Researcher: The target is a hydrolase from Capnocytophaga, possibly just one domain of it, and the binder is a nanobody.

Target sequence: MKRFKWPLLLLVIGALGVACKNKGEALPPTEVQDTPAALSAERLQDSIQKLSDELAEERYFDIRFNEDSRYFFHENGIDDPEEFVRQQLMATNVTKDENHPLISYRPRRNAKFQINKIKLLNHRWVICDFSDGLDWGELLIKMTLNDDKTLSFDVLDQTLYVSEQKP

Starting nanobody: EVQLVESGGGLVQPGGSLRLSCAASGRTFSTRPVGWFRQAPGKGRELVASIMPTGVITYYPDSVEGRFTISRDNAKRMVYLQMNSLRAEDTAVYYCAAIRRRGDKRTFEYWGQGTQVTVSS

Predicted starting complex, target first:
Amino acid sequence: MKRFKWPLLLLVIGALGVACKNKGEALPPTEVQDTPAALSAERLQDSIQKLSDELAEERYFDIRFNEDSRYFFHENGIDDPEEFVRQQLMATNVTKDENHPLISYRPRRNAKFQINKIKLLNHRWVICDFSDGLDWGELLIKMTLNDDKTLSFDVLDQTLYVSEQKP
Amino acid sequence: EVQLVESGGGLVQPGGSLRLSCAASGRTFSTRPVGWFRQAPGKGRELVASIMPTGVITYYPDSVEGRFTISRDNAKRMVYLQMNSLRAEDTAVYYCAAIRRRGDKRTFEYWGQGTQVTVSS
């Protein structure tokens, strides 16, 4: 029994004609034939197809695979949209005022609200969370790219989750 | 779902330092804000520090700002309170507490048993 048989079976880049088949057999002991190897290659192809389909579902709204958003940012000379948006949104945390410019809620005494994490949804929308270290909330934001390559942020909605102490 | 155990309390002289530790069990520790509270005899519980899940954003009331520092290590499931320039009025039982998230509600609902800190000459 040659050791390279198993690597070849695992590395069989089967002809694309190997369709997803519902042959799920574990073979018993005695005459081990290449039928188990063919079934293993078929199962591997089925698993690859399933993972590819699941990945496609998770990627549907992922901005990195959104052609419209990629075109928009590329045509405006923006190579890293997520970092571009993050830098400008996080820059709003730099203020001497008690109130954050995008957050309507008043912070606690000795506290300032700061944007924490963001998720860029597409070339028009970003969501983020914020906190003053005790309470936290979320922003829903519309972005506009200005001619000077700055972003204007329009907060469409926001919510605050006040932290409570219970006895 | 989350259990918390404080340690590091003790007797210390005024002006001294202590570091409190809060060990957490449970897989959701890294998604929860954590606070340190204290309760002196005959007083209510008072928040003295809190920290967001990522460890970046913190809060301190006036009474301890500049003297106390909260930090967390999510990989080790630990939260720390570094207490410097301790004063007699810092004498209390110190508790760590974690937020329970229920839709729109945020409540410090998971509590440790506490660790005594005594500042006395």

Where on the target does it sit?

Modeller: The site combines strand residues, including N116, K117, S131, W136 and Y161, with loops spanning R108 to A111, D132 to L134 and V162 to P167. Numbering is sequential along each chain, with no antibody scheme. All the structures and outcomes here are computed predictions, untested by experiment.

Researcher: How does R106S, in the binder's CDR3, fare?

Modeller: It ranks far worse than the starting design. The binder's R106 lies against target Y161 and S163, and its backbone hydrogen-bonds to that of target E164. With serine, the nanobody cannot be placed reliably. Serine could make the same backbone bond, so the likely loss is the long side chain's contact surface. R106 stays.

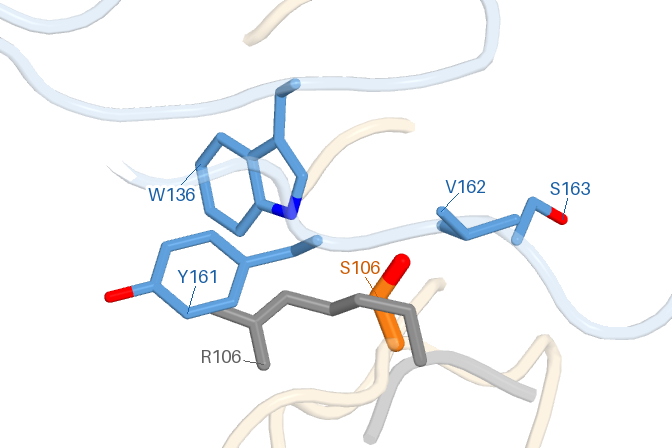
R106S, with the old side chain in gray, the new one in orange, and target W136, Y161, V162 and S163 in blue. Throughout, dashed lines are the polar contacts of just the one model drawn; the description keeps to bonds found in a majority of the models.

Researcher: What about P33L, in CDR1?

Modeller: That candidate comes out ahead in the prediction and becomes the best design so far. Proline touches target W136, while leucine reaches both W136 and L134. The binder's I99 also gains contact with target S163. The larger nonpolar side chain probably covers this hydrophobic patch more fully.

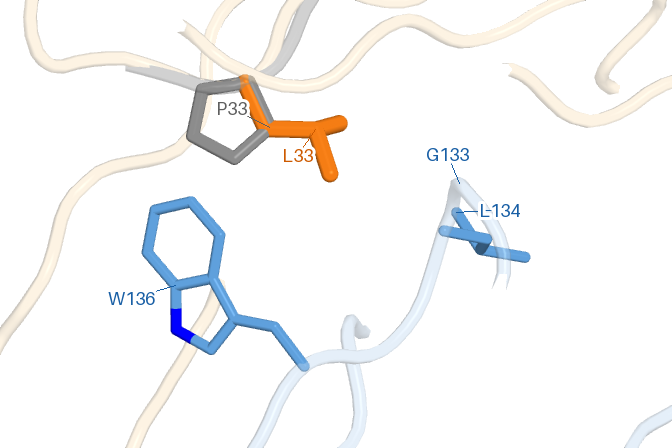
P33L beside target G133, L134 and W136.

Researcher: With L33 carried forward, what does F108Q do in CDR3?

Modeller: It falls far behind. The binder's F108 rests against target L134 and shares a backbone hydrogen bond with target E164. Glutamine yields no dependable arrangement of the complex, perhaps because a polar amide is a poor substitute for an aromatic ring beside a leucine.

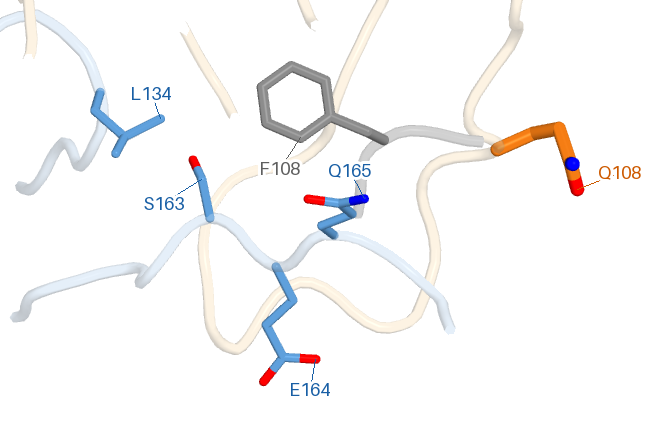
F108Q laid onto the earlier design's pose, with target L134, S163, E164 and Q165.

Researcher: And S50D, in CDR2?

Modeller: This swap ranks far worse. The binder's S50 hydrogen-bonds to the backbone of target G133, and with aspartate the binding geometry is uncertain. A larger, charged group may be hard to accommodate so near the target backbone, and it lacks serine's ability to donate a side-chain hydrogen bond.

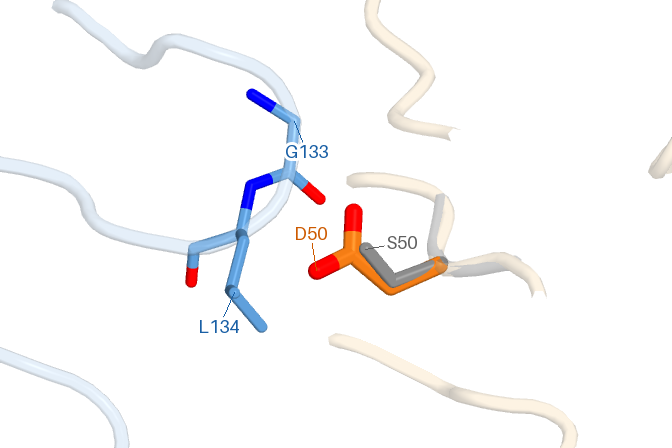
S50D laid onto the earlier design's pose, near target G133 and L134.

Researcher: How does R106P in CDR3 compare?

Modeller: It comes out far behind the best design so far, where arginine touches target W136, Y161 and S163. Proline keeps only the Y161 contact and the backbone bond to target E164. Binder P53 also loses target W136, and binder I99 loses target S163. The backbone bond alone seems insufficient without a side chain that spans this surface.

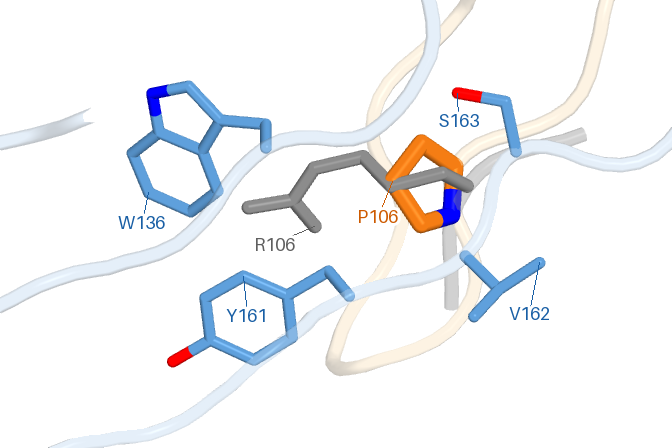
R106P with target W136, Y161, V162 and S163.

Researcher: What happens with I57Q, in CDR2?

Modeller: The ranking is about the same, so I57 stays. Isoleucine lies across target Q114, N116, S131 and D132, whereas glutamine keeps just S131. Binder M52 gains contact with target G133, while binder T54 loses its hydrogen bond to target N116. The contacts don't explain why these losses cost so little.

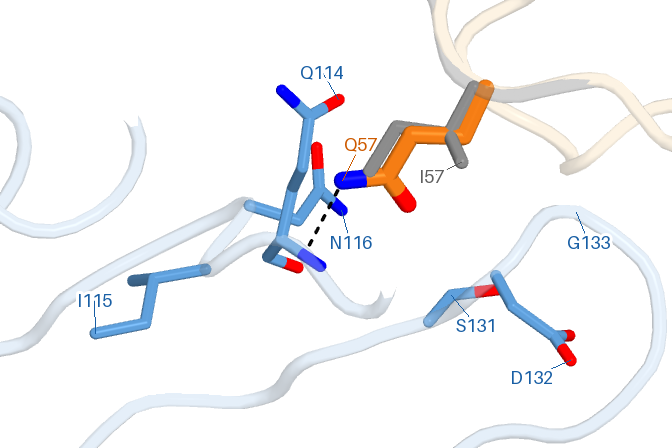
I57Q among target Q114, N116, S131 and D132.

Researcher: Where does F108V, in CDR3, land?

Modeller: Far behind, with no trustworthy placement on the target. Valine is hydrophobic but short and branched near the backbone. It may fail to reach target L134 as the ring does while the main chain pairs with target E164.

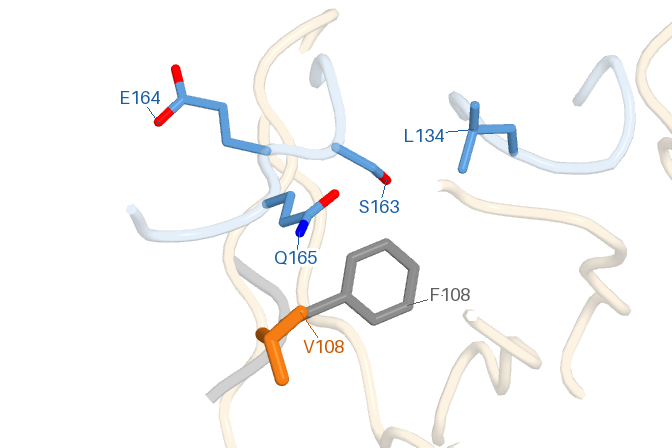
F108V superimposed on the earlier design's pose, with target L134, S163, E164 and Q165.

Researcher: What does the prediction make of M52R, in CDR2?

Modeller: It ranks far worse. Methionine nestles against target S131 and W136, and the arginine candidate has no reliable docked structure. Both side chains are long and flexible, so the trouble is plausibly the bulky, charged tip in a space suited to a nonpolar group.

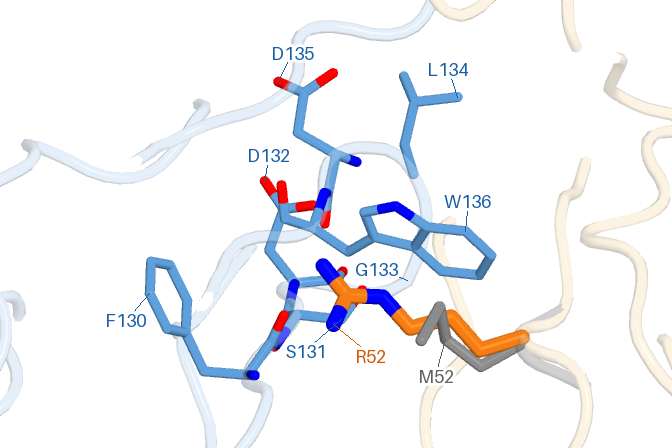
M52R laid onto the earlier design's pose, along target F130 to W136.

Researcher: And L33Q, in CDR1?

Modeller: That ranks worse, and leucine is kept. Glutamine trades the nonpolar contacts with target L134 and W136 for a hydrogen bond to the L134 backbone. Elsewhere, binder M52 meets target G133, binder K105 forms a salt bridge with target E164, and binder R106 hydrogen-bonds to target S163. However, binder P53 and I99 lose their contacts with target W136 and S163, and binder T54 loses its bond to target N116. The new polar interactions apparently don't repay the lost hydrophobic cover.

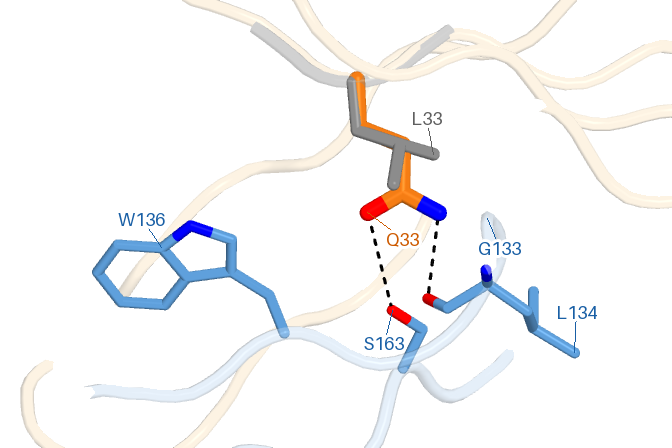
L33Q with target G133, L134, W136 and S163.

Researcher: How does the CDR3 swap F108G do?

Modeller: It comes out far behind in the prediction, and the nanobody's position is unresolved. Glycine removes the side chain that meets target L134 and may loosen the backbone that pairs with target E164. Together with glutamine and valine, this suggests the position needs both bulk and hydrophobicity.

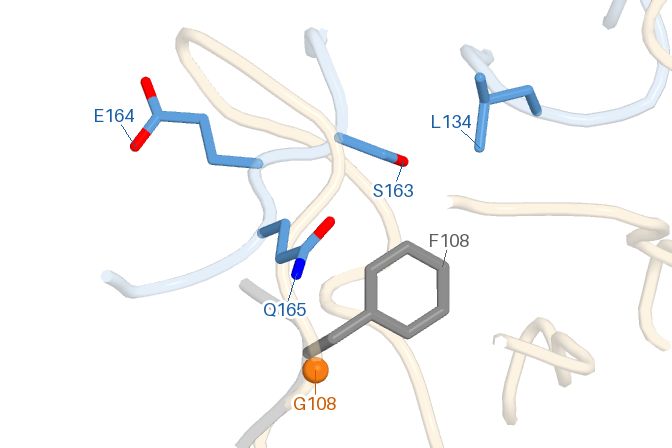
F108G superimposed on the earlier design's pose, with target L134, S163, E164 and Q165.

Researcher: What about its neighbour, with T107E?

Modeller: That candidate ranks roughly level, and threonine is retained. Either side chain touches target K166. Glutamate forms no salt bridge with that lysine and sits near the like charge of target E164, so the mixed charges here may offer it no net benefit.

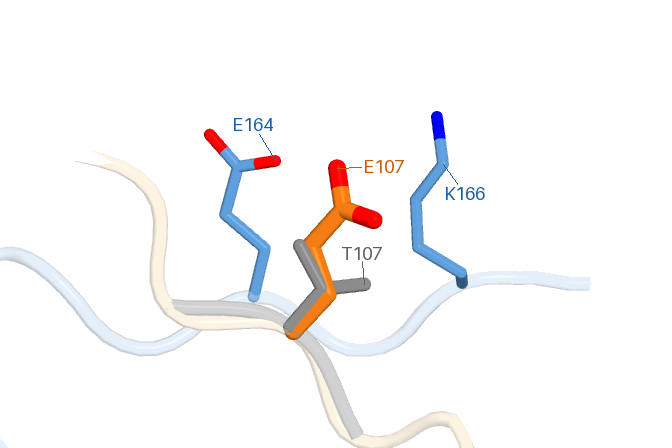
T107E near target E164 and K166.

Researcher: And K105R, also in CDR3?

Modeller: The ranking hardly moves, so lysine stays. Binder K105 has no consistent contact with the target, while arginine makes a salt bridge with target E164. If that pair is exposed, competition from water could leave it worth little.

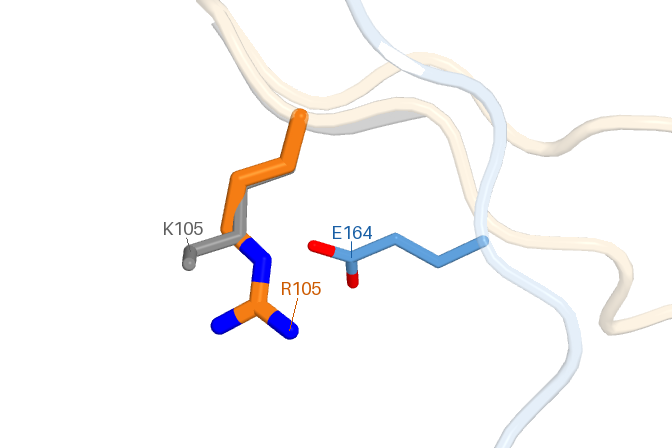
K105R with target E164.

Researcher: What comes of T54D, in CDR2?

Modeller: It ranks better, and the best design so far now carries L33 and D54. Threonine hydrogen-bonds to target N116 and leans against target K117. Aspartate preserves both interactions and adds a salt bridge to K117. The gain probably comes from placing a complementary charge where the side chain is already held beside its partner.

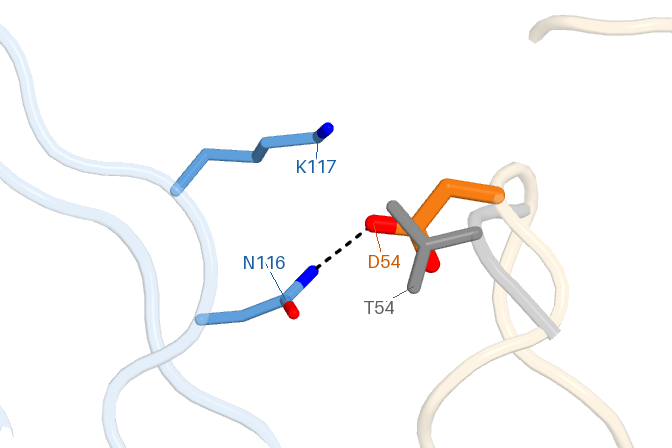
T54D beside target N116 and K117.

Researcher: How does P53I fare, next to it in CDR2?

Modeller: It drops far behind. Proline touches target W136, but isoleucine finds no lasting contact. Binder D54 also loses its hydrogen bond to target N116, now merely touching it, and parts from target K117, salt bridge included. Proline's rigid ring likely shapes the loop so that its neighbour points the right way.

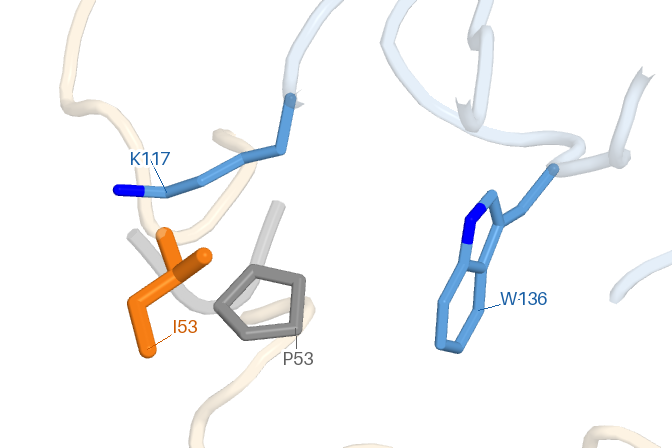
P53I with target K117 and W136.

Researcher: What is the result for R106L, in CDR3?

Modeller: It ranks worse, so arginine remains. Leucine keeps the contacts with target W136, Y161 and S163 and the backbone bond to E164, and adds contact and a backbone bond with target V162. Binder R101, D104 and K105 gain interactions along that stretch too. Yet binder D54 loses its salt bridge to target K117, and binder I57 and Y59 lose target D132 and R108 respectively. A closer fit at CDR3 may come at the expense of CDR2.

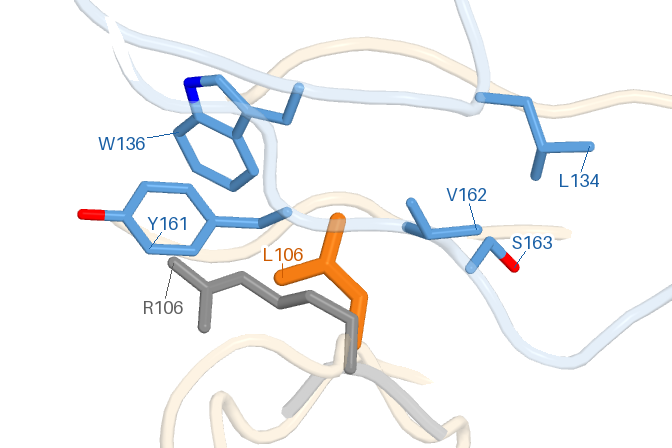
R106L among target L134, W136, Y161, V162 and S163.

Researcher: And I51V, in CDR2?

Modeller: It is essentially a tie, and the swap is not carried forward. Isoleucine and valine each only graze target G133, so trimming this side chain probably changes little at the interface.

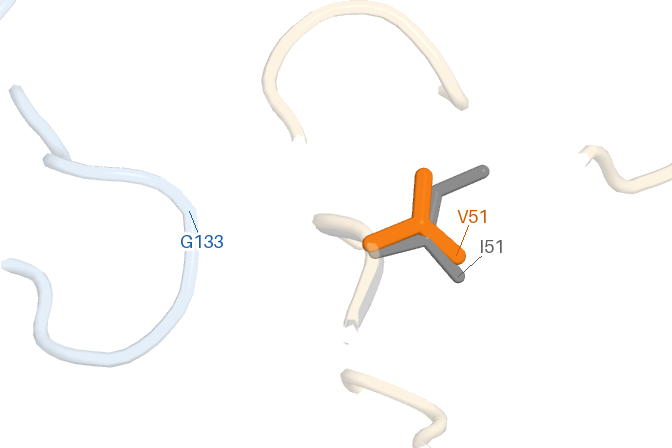
I51V near target G133.

Researcher: Which design is best overall?

Modeller: The one carrying P33L and T54D. It ranks far better than the start, though confidence in its predicted interface is moderate.

Final sequence: EVQLVESGGGLVQPGGSLRLSCAASGRTFSTRLVGWFRQAPGKGRELVASIMPDGVITYYPDSVEGRFTISRDNAKRMVYLQMNSLRAEDTAVYYCAAIRRRGDKRTFEYWGQGTQVTVSS

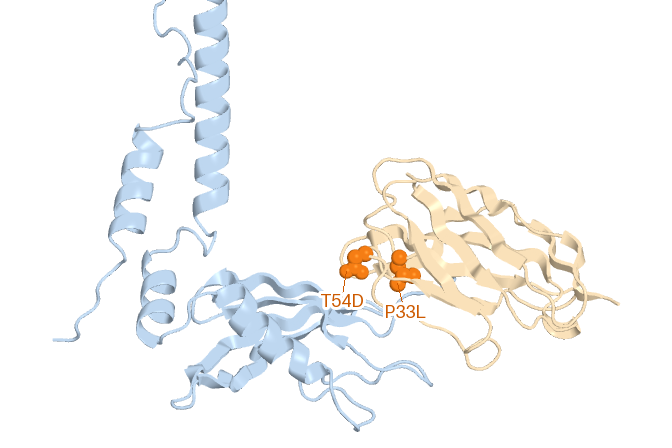
The whole final complex, with the target pale blue, the binder pale orange, and the changed binder side chains L33 and D54 as orange spheres.

Researcher: So what does this target want from a binder?

Modeller: The predictions favor nonpolar cover over target L134 and W136, supplied by the binder's leucine at 33, methionine at 52, proline at 53 and large aromatic ring at 108. Beside that patch, they favor a small hydroxyl at binder position 50 for the backbone of target G133, and aspartate at 54 for target N116 and K117. Binder R106 and F108 pair with the backbone of target E164, and arginine does best of the residues tried at 106, stretching across target W136, Y161 and S163. Binder Y59 and D62 meet the target loop from R108 to A111, but no swap tests their importance.

Binder positions 51, 57, 105 and 107 each tolerate the swap tried there without benefit. The predictions argue against shrinking 106 or 108, putting glutamine at 33 or 108, introducing charge at 50 or 52, and replacing the proline at 53. An added hydrogen bond or salt bridge is no guarantee of a better rank, especially when existing contacts are lost along the way.